The target was Universal stress protein F from Rhodobacterales.

Target sequence: MFNTILVPVALDHTETIARKLEVARQLRGPEGRIIAVSVFEGIPTYVAEYAMVKPDRTKMLQEIRRAFDVALTGQEDVERVTLAGKPGVVIATYADEIGADLIVTGASRPGSEGYALGSTASRLARRAPCSVLVVR

Starting binder sequence: MKFIYRIIFPGPDKILVVDLPMYADSEEEAKEIAEEVAKRLSKIPGVELLSLKEITEEEFFNN

Predicted complex (target, then binder):
């Protein structure tokens, strides 16, 4: 039973989100939180952090919010967080900051049979401060 | 101590495979946690537990 569950999501590849959230729902406790986490990578962290402080001033964050709304249609009980940086690193840091006790992540790119973990899942399994569950 | 369990559920549309790396004080504790996870996930409509098996790090990272 888990009280704070992080679910990393790729907003441009939404087909696995429902499965991961279903897993999270079965494992959460009576007052459990499920937090969908999108990671914005490919830009310097200080740039992304500035955009997060002033979200109303960037179309980029408006588009992220819109993508979240589409991806989480019918999932109104799921909290939404956007992080910036290297996914495995920032997700683990955030888990520690909020006292998350489970991370539910996918294994690898669609179409591979999960022969090897993707970089995010691999890093989380090695570095996360809490339990990690990998949906293959 | 680190333990890894693989839990497999066949379903009507697709198979659900879940890997659970965890830290526990003993193998017995790790198995109990994995069994509780399997029990809860068995409530997902259309799936039934096929297997619960401890796996190695090599299997986890490469399979």

Every structure and effect reported here came from a computed prediction of the complex, not from measurement.

## Mutant 1

The binder changes P21V, E27R and F61Y gave a much higher predicted affinity. On the binder's second strand, P21 had rested against target V132, whereas V21 formed a backbone hydrogen bond with it. Proline lacks an amide hydrogen, so valine plausibly extended the pairing between binder and target strands. In the second helix, Y61 kept phenylalanine's packing against target L117, S122 and R126, but lost the A125 contact and the backbone bond to L117. Binder position 27 had no stable contact either way. None of the changes was tested alone, and together they became the baseline.

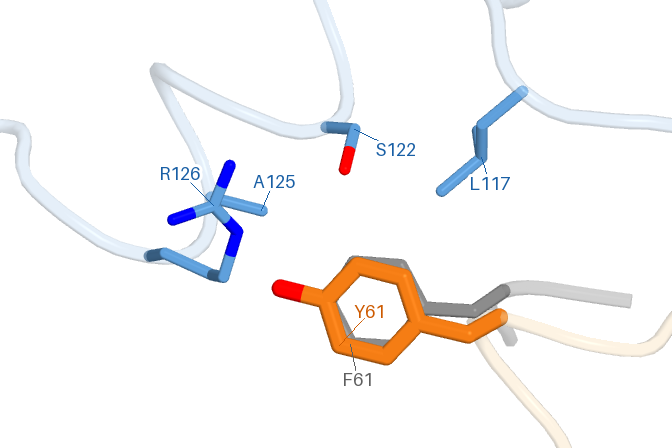
F61Y is shown with target L117, S122, A125 and R126, with the old side chain gray, the new one orange and target residues blue. In every panel, a dashed line is a polar contact in that particular model; some don't hold up in repeat predictions, and the text doesn't count them.

## Mutant 2

With I33M and K43M, both in the binder's first helix, predicted affinity was essentially unchanged. M33 grazed target F2 as well as M1, and position 43 still only brushed target Q26. Binder R40 stopped packing against Q26. The baseline was kept.

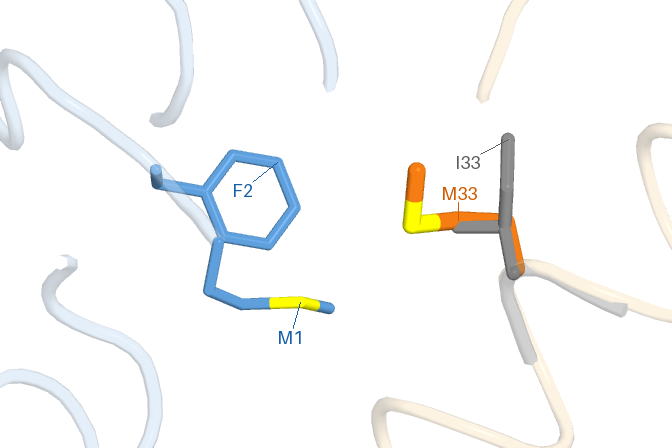
I33M is shown beside target M1 and F2.

## Mutant 3

Combining R40K, P45I and Y61E lowered predicted affinity. From the first helix, binder R40 had lain against target M1, Q26 and L27 and hydrogen-bonded to the Q26 backbone; the shorter lysine kept only M1 and L27. E61 exchanged the aromatic ring's packing for a salt bridge to target R126, and loop position 45 lost a faint contact with target E22. The new charge pair apparently did not repay these losses.

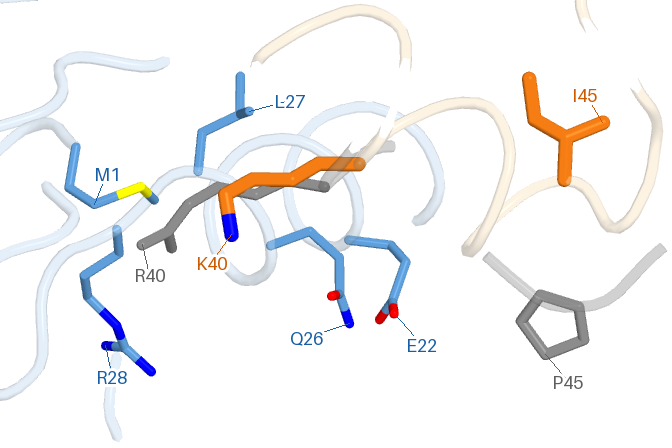
R40K and P45I are shown with target M1, E22, Q26, L27 and R28.

## Mutant 4

R40L with F60E had a lower predicted affinity than the baseline. Leucine, with no side-chain donor, lost the bond to target Q26 along with the packing there. In the second helix, E60 gave up phenylalanine's contacts with target L117, A125 and V134, a nonpolar patch probably ill suited to a carboxylate. Binder Y61 also lost its packing, although binder V21 settled against target V132 and binder N63 bonded to target R136.

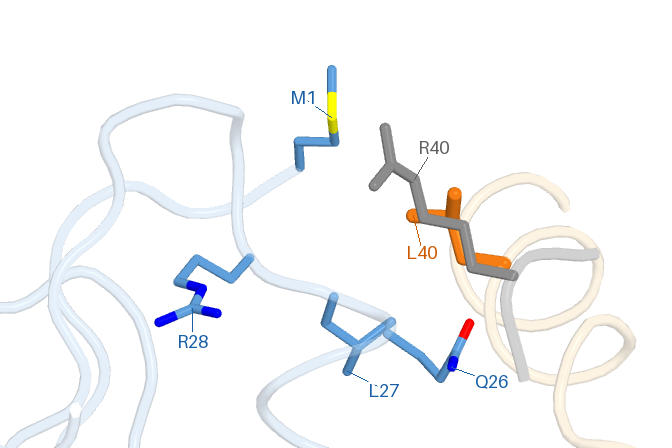
R40L is shown with target M1, Q26, L27 and R28.

## Mutant 5

After R6A, L20I and F60D, predicted affinity was lower. Binder A6 removed a positive charge near target R136, in principle a relief. However, the β-branched I20 only skimmed target L133, against which leucine had packed. D60 kept target L117 but lost A125 and V134, and its backbone bond moved from R136 to R126, while the contacts of binder Y61 also shifted. Poorer nonpolar packing was a likely cause.

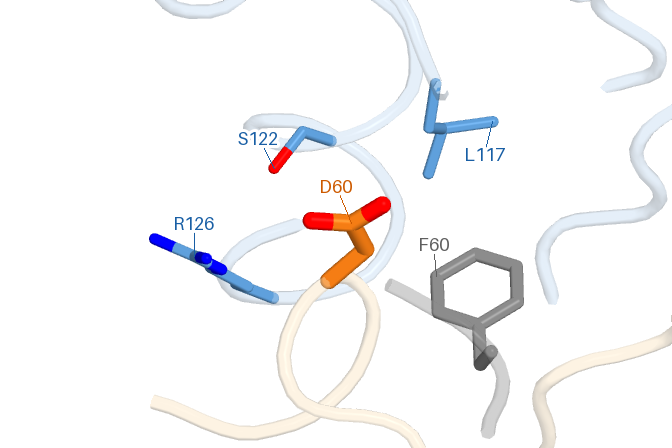
F60D is shown with target L117, S122 and R126, with the old binder laid onto the new pose.

## Mutant 6

M22Q and Y23W left predicted affinity about level. Both second-strand positions made only glancing contacts before and after, 22 with target S131 and 23 around target R126 and A128. The larger ring found no snug site, and although binder V21 gained packing against target A125, the baseline stood.

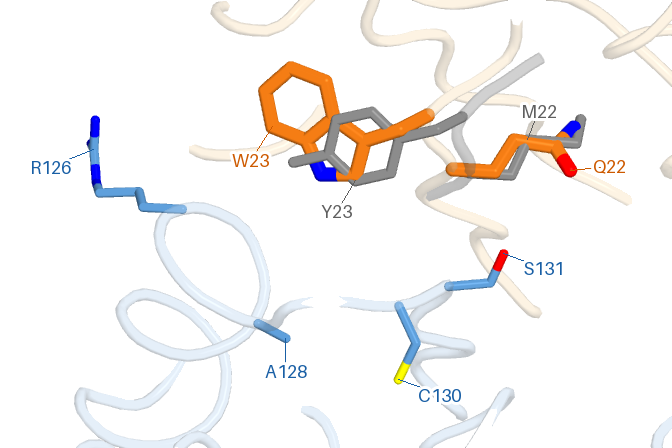
Y23W and M22Q are shown with target R126, A128, C130 and S131.

## Mutant 7

The pair A24K and F60L produced a higher predicted affinity. Binder position 24 made no lasting contact as either residue. L60 kept the packing against target L117 and the backbone bond to R136, but no longer reached A125 or V134. Meanwhile, binder Y61 gained a backbone bond to target L117, and binder V21 packed against target V132. The smaller hydrophobic side chain may have let its neighbours seat more closely. Both changes entered the baseline.

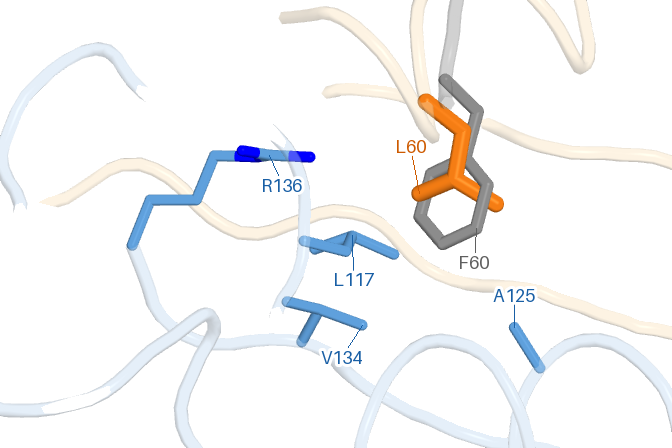
F60L is shown with target L117, A125, V134 and R136.

## Mutant 8

K31L, E35Q and V47A made no appreciable difference to predicted affinity. These binder positions, in the first helix and a loop, had no persistent contact with the target before or after, and the changes were not retained.

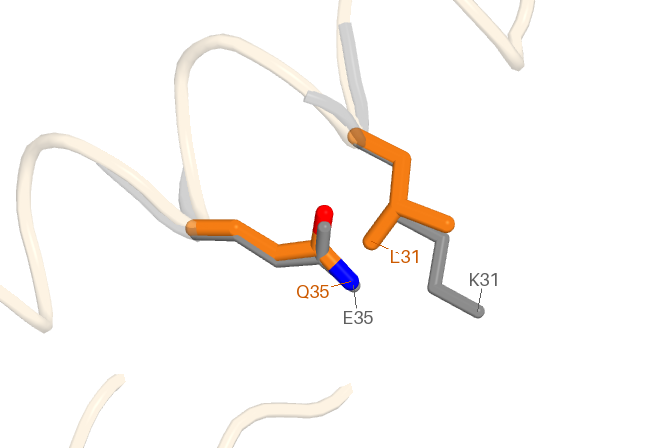
K31L and E35Q are shown, with no target residue close enough to draw.

## Mutant 9

When R6K and L20M were introduced, predicted affinity was lower. K6 preserved the positive charge near target R136. M20 reached beyond target L133 to F2 and L102, while binder V37 lost its own contact with F2. Methionine may have intruded on its neighbour, but the contacts did not clearly explain the decline.

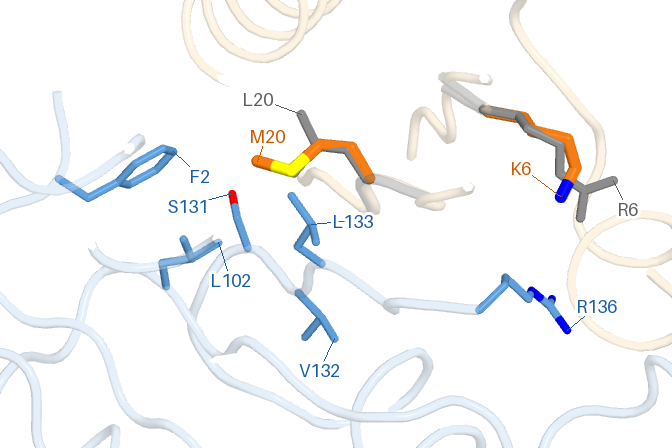
L20M and R6K are shown with target F2, L102, S131, V132, L133 and R136.

## Mutant 10

V17I, D19N and E59K together lowered predicted affinity. On the second strand, I17 and N19 preserved the backbone bonds to target R136 and V134, respectively, but neutral asparagine lost aspartate's salt bridge to R136. Binder position 59, now positive, also lost its slight contact with that arginine. Removing negative charge around R136 was the probable cost.

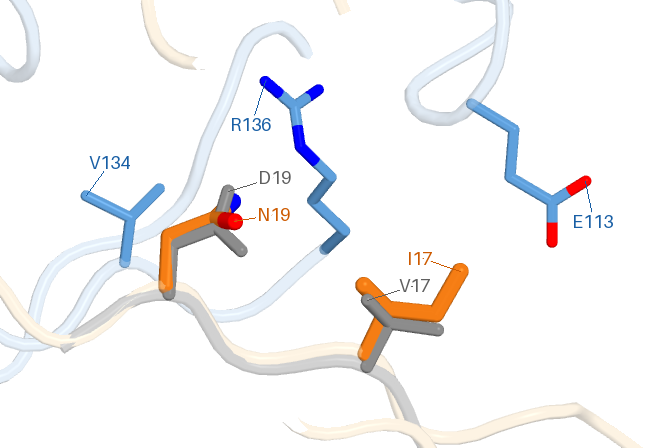
D19N and V17I are shown with target E113, V134 and R136.

## Mutant 11

With R40G, L60H and N62R, predicted affinity was much lower. G40 scarcely reached target M1 and Q26, and binder L41 also lost Q26. Glycine removed arginine's packing and hydrogen bond and may have destabilized the helix. H60 kept leucine's contacts and added target V134, though it placed a polar ring on a nonpolar patch. Binder position 62 remained uninvolved.

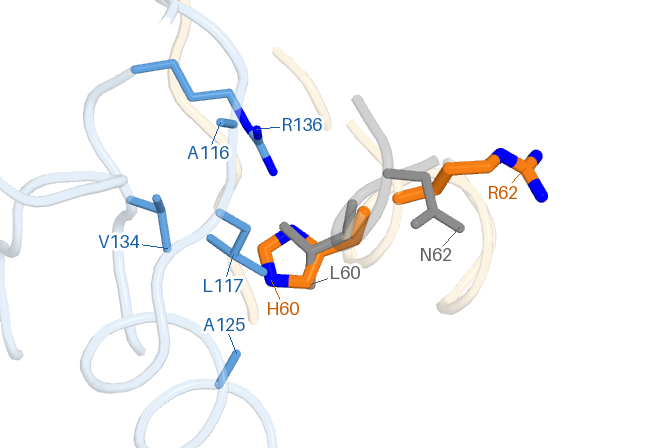
L60H and N62R are shown with target A116, L117, A125, V134 and R136.

## Mutant 12

D19F and V37F sharply lowered predicted affinity. In the baseline, D19 had paired with target V134 and formed the salt bridge to R136, while V37 fitted against target M1, F2 and L27. The mutant could not be placed reliably on the target, so lost charge pairing and crowding remained conjectures.

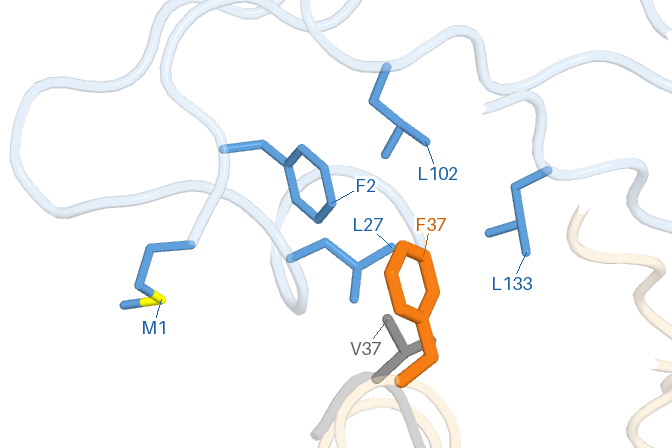
V37F is shown with target M1, F2, L27, L102 and L133.

## Mutant 13

I33F and the reversion L60F gave a lower predicted affinity. Both rings added packing, F33 against target M1 and F2, and F60 against target A125 and V134. Yet binder V37 lost target F2, binder L41 lost target Q26, and binder Y61 lost its backbone bond to target L117. As mutant 7 had suggested, extra bulk seemed to cost neighbouring residues their contacts.

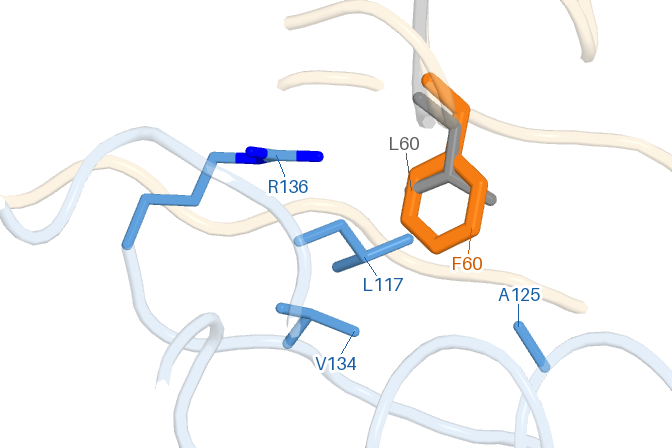
L60F is shown with target L117, A125, V134 and R136.

## Mutant 14

For D19Y, K43S and Y61M, predicted affinity was far lower. Y19 kept the strand pairing and lay against target V134 and R136, but could not form the salt bridge. M61 retained tyrosine's packing partners without the backbone bond to target L117, and S43 still only brushed target Q26. Binder L60 lost its bond to target R136, and binder V21 its packing against target V132. Added bulk seemed a poor substitute for these polar interactions.

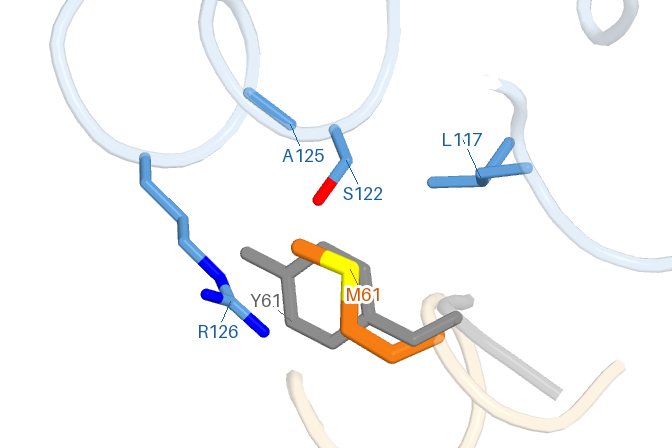
Y61M is shown with target L117, S122, A125 and R126.

## Mutant 15

V37W and R40Y, both in the first helix, led to a much lower predicted affinity. W37 lost target M1 and extended to L102, S131 and L133, while Y40 kept target M1 and L27 but lost Q26. Binder E36 and L41 also parted from target M1 and Q26, respectively. The large rings may have wedged the helix out of position.

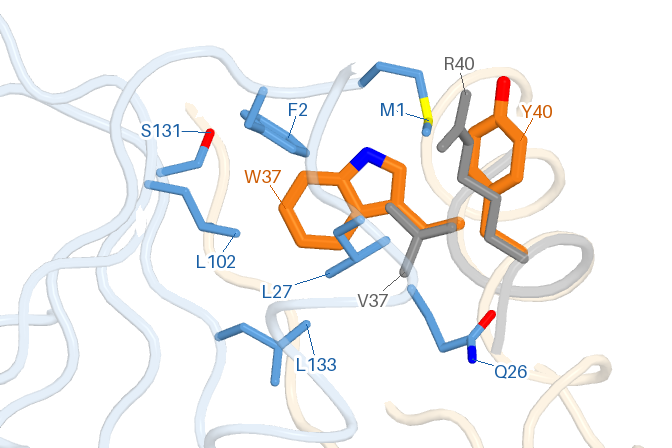
V37W and R40Y are shown with target M1, F2, Q26, L27, L102, S131 and L133.

## Mutant 16

R6Q, L41I and N63Q lowered predicted affinity. Binder L41 had spanned V23, Q26 and L27 on the target helix, whereas isoleucine reached only V23, perhaps because it branches nearer the backbone. Q6 removed the like charge near target R136, and Q63 remained peripheral. Binder V21, V37 and Y61 also lost interactions, suggesting a wider loosening.

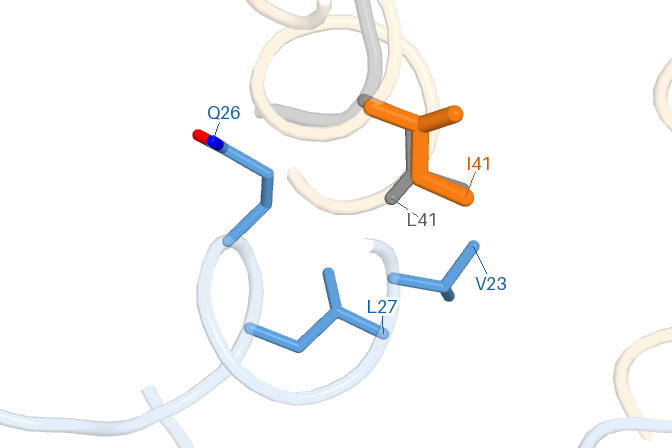
L41I is shown with target V23, Q26 and L27.

## The resulting design

The best design was mutant 7, which carried P21V, A24K, E27R, F60L and F61Y and had a much higher predicted affinity than the starting binder.

Final sequence: MKFIYRIIFPGPDKILVVDLVMYKDSREEAKEIAEEVAKRLSKIPGVELLSLKEITEEELYNN

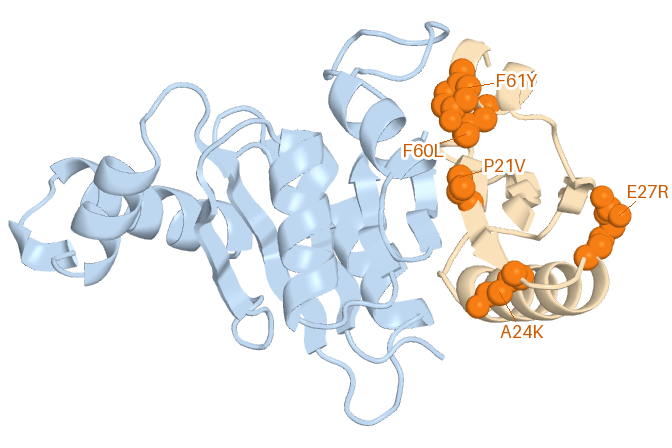
The whole final complex is shown with the target pale blue, the binder pale orange and side chains that differ from the start as orange spheres.

Because changes always came in groups, preferences at single positions remained inferences. The predictions favored a binder strand whose positions 17, 19 and 21 paired with the backbone of target R136, V134 and V132, with aspartate at 19 for the salt bridge, leucine at 20 against target L133, and valine rather than proline at 21. Against the target's N-terminus and nearby helix, they favored a compact valine at 37, arginine at 40 to bond with target Q26, and leucine at 41. Around target L117, they favored leucine at 60 and tyrosine at 61.

The predictions disfavored designs that removed the charge at 19, replaced R40, or placed aromatic bulk at 37, polar residues at 60, or glutamate or methionine at 61. Side chains that gained contacts at their neighbours' expense repeatedly accompanied lower predicted affinity.